Client: A tyrosine on one of the target's helices sits against a leucine, a proline and an arginine from my nanobody's CDR3 loop. The target is a DUF2384 domain-containing protein from Alphaproteobacteria.

Target sequence: MSAAKSVAAAVSGSIDTAQTRDALEIFSEIAEHWGLSTDQQINLLGSPARSTFFKWKKEGGTLPADTQERLSHIYSIYKALEILLPDTSVADGWMKRSNRAFAGESALERALTGLSGVYEVRRYLDAQRG

Starting nanobody: QVQLQESGGGLVQAGGSLRLSCAASGTIFSINYMGWYRQAPGKERELVAGIIDDGMTAYADSVKSRFTISRDNAKNTVYLQMNSLKPEDTAVYYCAANLLPRSKKYYWGQGTQVTVSS

In silico complex, binder last:
């Protein structure tokens, strides 16, 4: 048992092989709901090589700290959409709709520009949950 | 991997009370849903009570007014206060968690036995 070691890992942002597979499984559910292509999924996770992305999904592995941060933001975005938009089809479609808050781009287009874009989308949604 | 550990089960006389606890560990991500389920011998597992991180709750009709679910988000722990216990409450009680709304990935504890004698 390693409850104490799990706390240390959580503080450092480190996650093990089983946690990586679980995180990617949950991310894949979000990706399905949002209708994301494989290339978009890879981009959102920090543009790992395709072989690395599929290895993470199949076998797990060590996720870079950047990827862990991206996943945290993506989970928060998904949760915020579920809170803000009770209609499932509206919530699932929101990332791809053009949006005045993003100068006519979609939130997805903004998130695909990089980590700062992902965080910008999260901040926008957090501000709406007042 | 998310791990759930139940405690607080045992033997109690009808009319008595028990408090169950379930602590979640092994994740850096927030947990959206935590809940209690129970399974009596020969029966299907059924929802007892659930709670999401904003505090909204749901209860099975058979336990309303007698059971209270609560959670401590800082400790990732959910509690079930069971009052006015009846023999038909006898079951193995399982803790469950789900990280995100509409996720199919549920994590389950090993269960804790609750036995209510008449």

Consultant: That is the target's Y78, numbering sequentially along each chain rather than by an antibody scheme. Every structure and outcome here is a computed view of the interface, with no laboratory measurement behind it. Each candidate is made from the incumbent, the best design so far, and compared with it.

Client: The binder's D53, in CDR2, forms a salt bridge with the target's K79. Does D53S leave predicted binding better or worse?

Consultant: Worse, so the starting design stays. Serine keeps no steady contact with the target, probably because it lacks the negative charge that pairs with lysine.

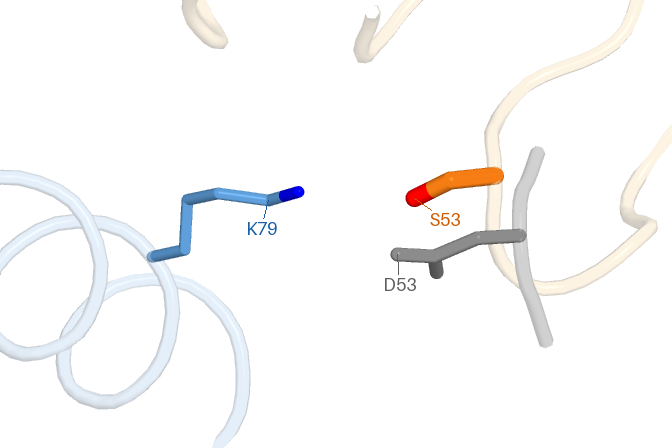
D53S beside the target's K79, with the old side chain gray, the new one orange and target residues blue. Dashes in these pictures mark polar contacts in a single prediction; a bond that most other predictions lack is treated as absent in the text.

Client: In CDR3, P101 rests against the target's Y78 and E82, and its backbone hydrogen-bonds to Y78. Is P101D likely to harm binding?

Consultant: Yes, severely, and the model cannot place this candidate with confidence. Losing proline may loosen the loop, and aspartate would also bring negative charge close to E82.

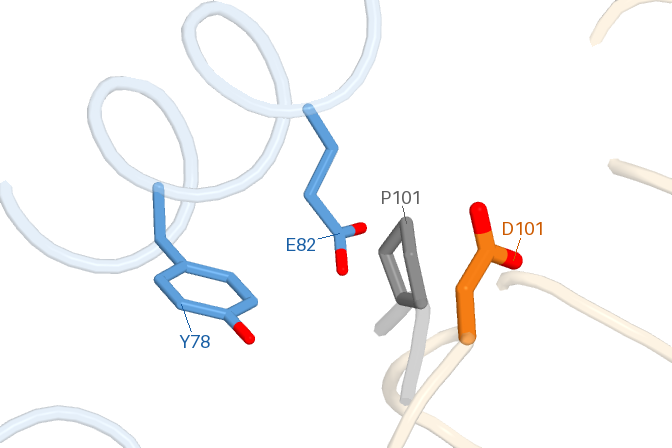
P101D with the target's Y78 and E82.

Client: Next door, L100 nestles among the target's I26, I30, Y75 and Y78. Does L100I reduce predicted affinity?

Consultant: No, affinity seems to increase, and this becomes the incumbent. Isoleucine keeps the same partners, while the binder's P101 gains contact with the target's K79 and the binder's K105 loses its salt bridge to E25. Branching nearer the backbone may suit this hydrophobic patch or steady the loop.

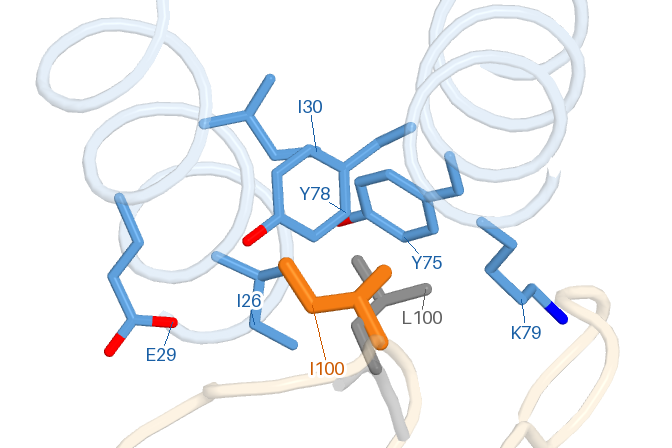
L100I among the target's I26, I30, Y75 and Y78.

Client: In CDR1, I28 lies against the target's I15 and Q68. Can I28M be regarded as beneficial?

Consultant: No, it is predicted to be detrimental. Methionine keeps Q68 but loses I15, and the binder's K105 leaves the target's I26 to pair with E25 again. A flexible, unbranched chain may fit against I15 less well than isoleucine does.

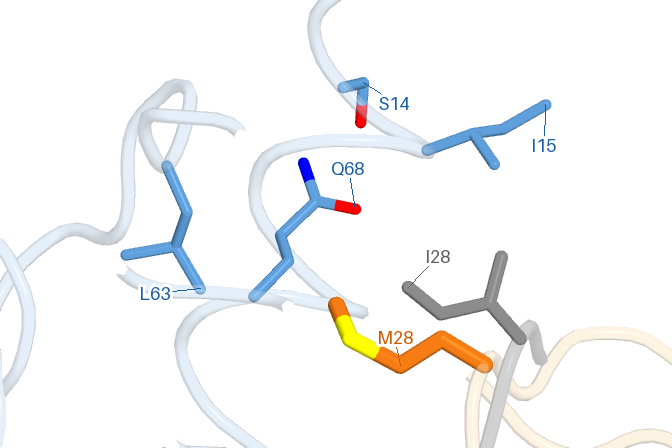
I28M near the target's I15 and Q68.

Client: That CDR3 lysine, K105, makes a salt bridge with the target's D22 and touches I26. Is modelled binding better or worse with K105Q?

Consultant: Far worse. Glutamine offers a hydrogen bond to the target's E25 in place of both interactions. This stretch of helix is acidic, so a neutral amide is probably a poor substitute for a positive charge.

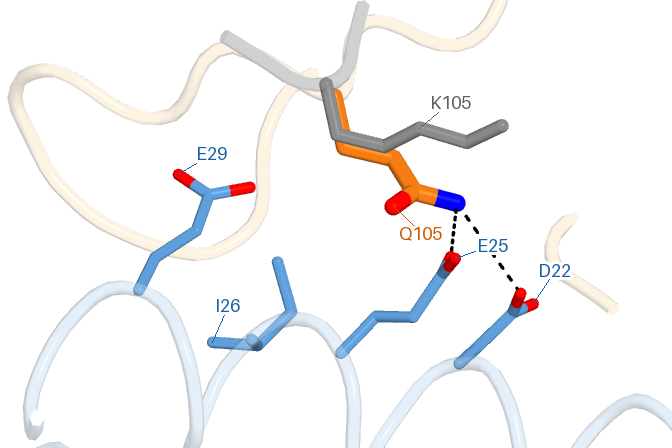
K105Q with the target's D22, E25 and I26.

Client: R102 in CDR3 leans on the target's H33, hydrogen-bonds to Y78 and forms salt bridges with E82 and D92. Is R102F likely to be harmful?

Consultant: Yes, very harmful in the prediction, which yields no reliable binding arrangement. Phenylalanine could in principle lie against histidine, but it has neither the charge nor the hydrogen-bond donors that the other partners seem to need.

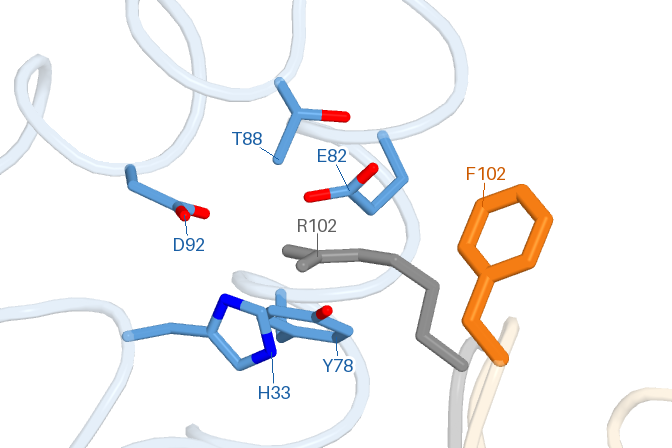
R102F with the target's H33, Y78, E82 and D92.

Client: The incumbent's I100 sits among the target's I26, I30, Y75 and Y78. Does I100N lower the expected affinity?

Consultant: Yes, it seems to fall sharply, and the binder's placement becomes uncertain. Asparagine is not much smaller, but burying its polar amide in a patch that accepts leucine and isoleucine is probably costly.

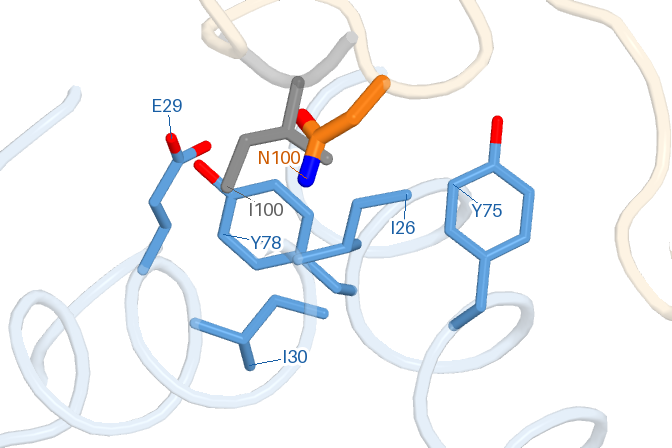
I100N among the target's I26, I30, Y75 and Y78.

Client: Back to the binder's I28, against the target's I15 and Q68. Would I28T benefit engagement?

Consultant: No, it is predicted to be strongly detrimental. Threonine only grazes Q68 and no longer holds I15. It branches as isoleucine does but is shorter and more polar, so with methionine in mind, I infer that both shape and nonpolar reach matter.

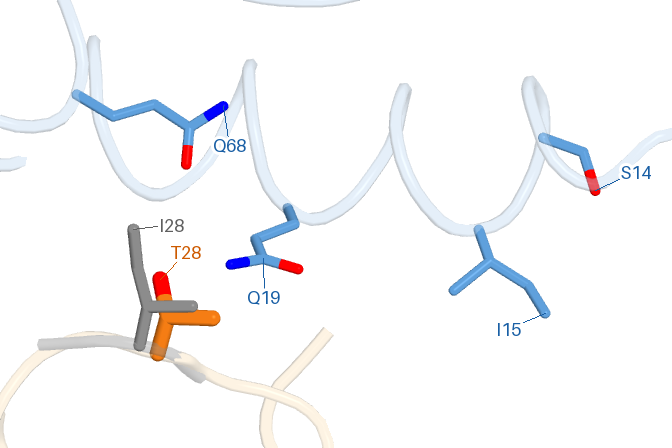
I28T near the target's I15, Q19 and Q68.

Client: The binder's P101 now touches the target's Y78, K79 and E82, with its backbone still bonded to Y78. Does P101W make computed binding better or worse?

Consultant: Much worse, with no trustworthy model of the complex. Tryptophan may be too bulky here, and like aspartate it gives up the ring that restrains the backbone.

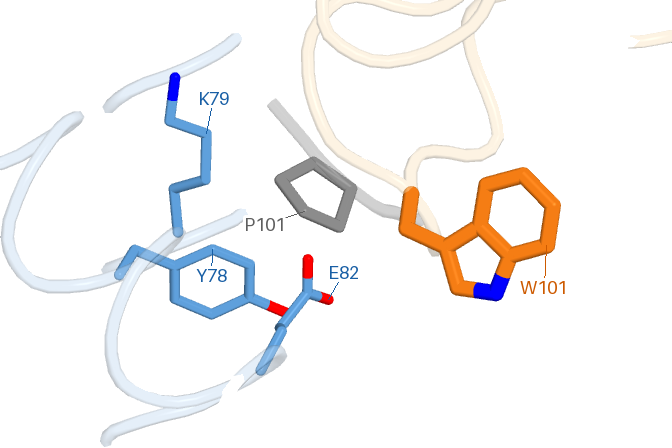
P101W with the target's Y78, K79 and E82.

Client: Consider R102T, at the binder's arginine that reaches the target's H33, Y78, E82 and D92. Is it likely to hurt binding?

Consultant: Yes, the predicted harm is large, and the model settles on no dependable placement. Threonine is polar but short and uncharged. Together with phenylalanine, it suggests that the site wants arginine's combination of length and positive charge.

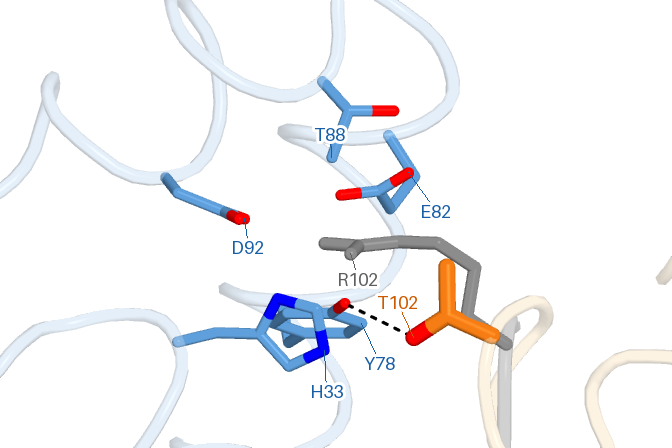
R102T with the target's H33, Y78, E82 and D92.

Client: S103 in CDR3 hydrogen-bonds to the target's E29. Does S103H reduce affinity?

Consultant: Yes, predicted affinity drops steeply, and how the candidate would sit is unclear. Histidine can form hydrogen bonds too, so the trouble may be fitting its ring where a small hydroxyl serves.

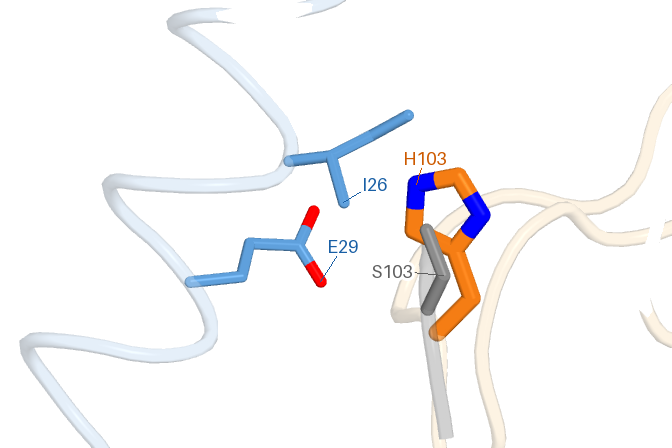
S103H near the target's I26 and E29.

Client: What about P101V, where the binder's proline meets the target's Y78, K79 and E82? Can that count as beneficial?

Consultant: No, it is computed to be highly detrimental. Valine holds no lasting target contact, although the binder's R102 gains packing against Y78. Since even a nonpolar residue of similar size fares badly, proline's control of loop shape is the likeliest explanation shared by these replacements.

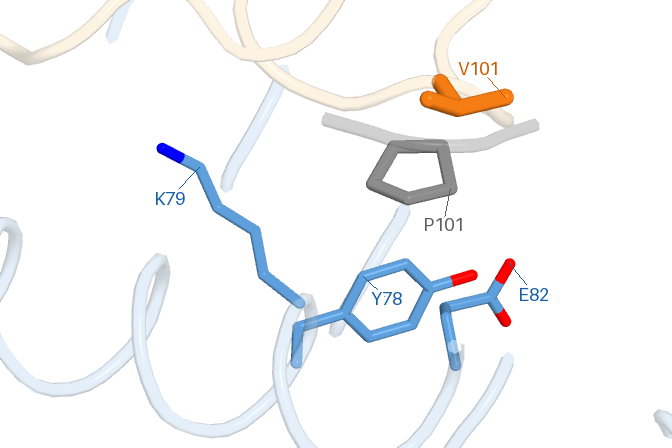
P101V with the target's Y78, K79 and E82.

Client: T27 in CDR1 just brushes the target's Q19. Is predicted binding better or worse with T27V?

Consultant: Better, so it joins L100I in the incumbent. Valine makes no persistent target contact, and the binder's I28 loses its contact with Q68. The contacts do not explain the gain, though swapping a hydroxyl for a methyl might influence the loop's conformation.

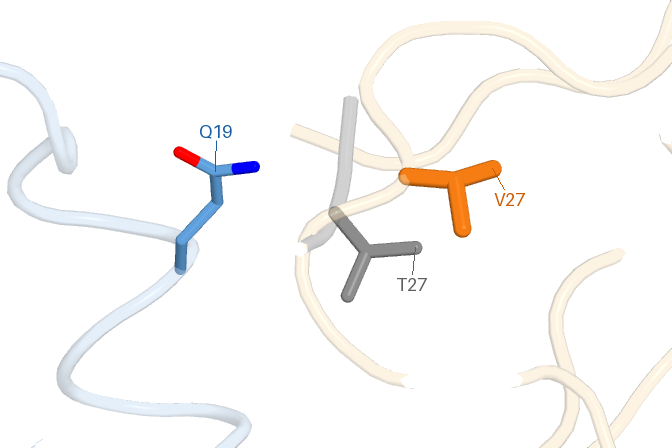
T27V near the target's Q19.

Client: L99 in CDR3 rests on the target's I26. Is L99Y likely to be harmful?

Consultant: No, it is predicted to be beneficial, and the incumbent takes it on. Tyrosine also rests on I26 and gains no new partner. Its broad ring may cover that nonpolar surface more fully, but the contacts alone do not establish this.

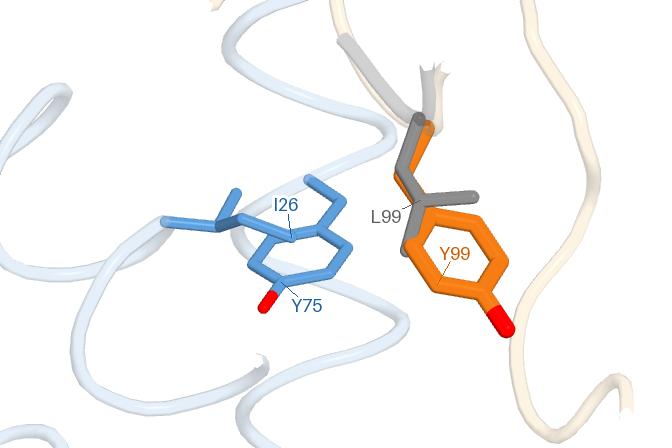
L99Y with the target's I26 and Y75.

Client: F29 in CDR1 tucks among the target's A23, L71, S72 and Y75. Does F29W reduce the computed affinity?

Consultant: Yes, it seems to decrease. Tryptophan keeps those partners and adds the target's I26, but its surroundings shift. The binder's I28 trades I15 for D22 and A23, and its S30 gains a backbone hydrogen bond to Y75. Its Q1 and N32 lose their contacts with the target's D16 and K79, respectively. The larger ring probably displaces CDR1, costing more than it adds.

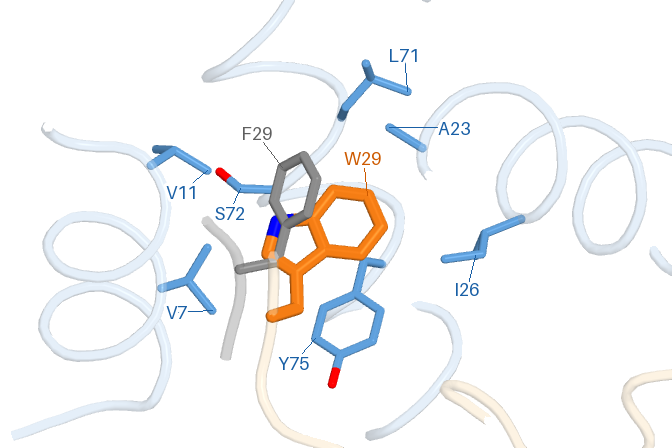
F29W among the target's A23, I26, L71, S72 and Y75.

Client: In the present incumbent, I28 touches the target's I15 and Q19. Can I28M be regarded as beneficial in this setting?

Consultant: No, it is again predicted to be detrimental. Methionine touches Q19 and Q68 but loses I15, and the binder's Q1 loses its backbone hydrogen bond to the target's D16. Every replacement tried here gives up I15, which suggests that this contact matters.

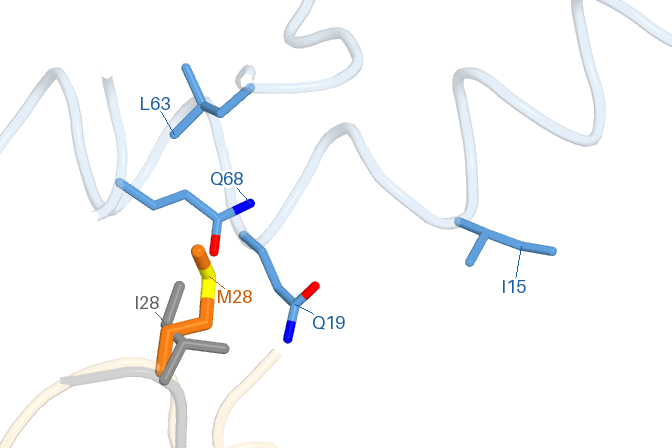
I28M with the target's I15, Q19 and Q68.

Client: The binder's S103 has its hydrogen bond to the target's E29. Does S103K leave modelled binding better or worse?

Consultant: Far worse, although lysine lies against E29 and forms a salt bridge with it. The binder's F29 gains the target's I26, and its S30 and Y99 gain backbone hydrogen bonds to Y75. However, its Q1 and G26 lose their backbone bonds to the target's D16 and Q19, and its I100 loses I30. As with histidine, a larger side chain seems hard to accommodate without disturbing the fit.

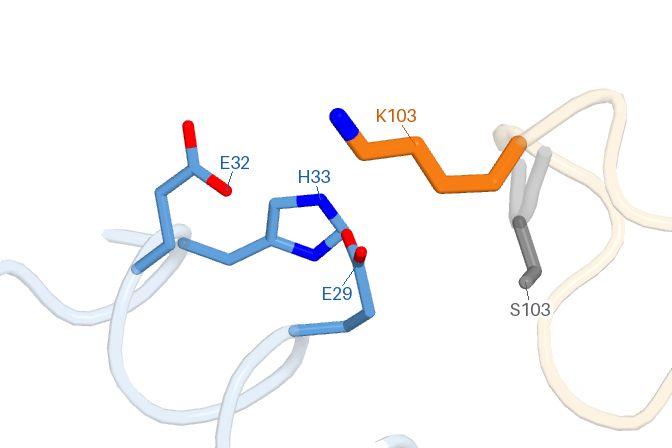
S103K near the target's E29, E32 and H33, with the old binder laid onto the new pose.

Client: Which design comes out best overall?

Consultant: The incumbent carrying T27V+L99Y+L100I. Its predicted binding is far better than the starting design's, and its interface is modelled with confidence.

Final sequence: QVQLQESGGGLVQAGGSLRLSCAASGVIFSINYMGWYRQAPGKERELVAGIIDDGMTAYADSVKSRFTISRDNAKNTVYLQMNSLKPEDTAVYYCAANYIPRSKKYYWGQGTQVTVSS

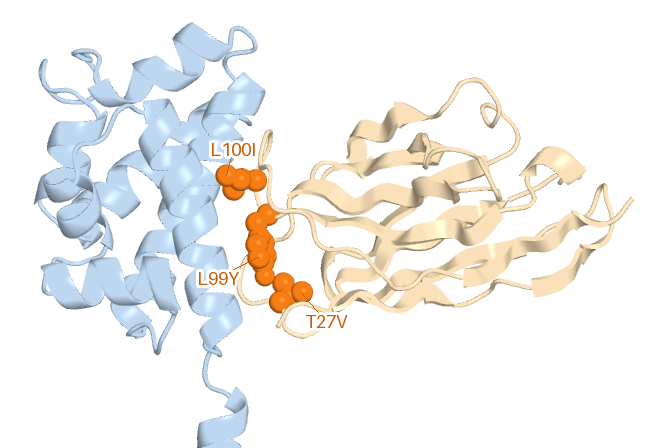
The whole final complex, with the target pale blue, the binder pale orange and the side chains that differ from the start as orange spheres.

Client: What does this target want from a binder?

Consultant: The predictions favor a closely fitted nonpolar center bordered by complementary charges. On the binder, that means isoleucine at 100 against the target's I26, I30, Y75 and Y78, tyrosine at 99 over I26, and proline at 101 beside Y78. In CDR1, they favor phenylalanine at 29 between the target's helices, isoleucine at 28 against I15, and valine at 27, for unclear reasons.

Around that center, they favor the binder's R102 facing the target's E82 and D92, its K105 facing D22, and its D53 facing K79. The target's E29 appears best met by a small serine at 103. The binder's K104 backbone also bonds to E29 and its Y107 to D22, though no candidate tests those positions.

The predictions argue against removing those paired charges, putting polar side chains at 28 or 100, replacing the proline, or adding bulk at 29 or 103. An extra contact, even a salt bridge, is not expected to help if the rest of the interface has to shift to make room for it.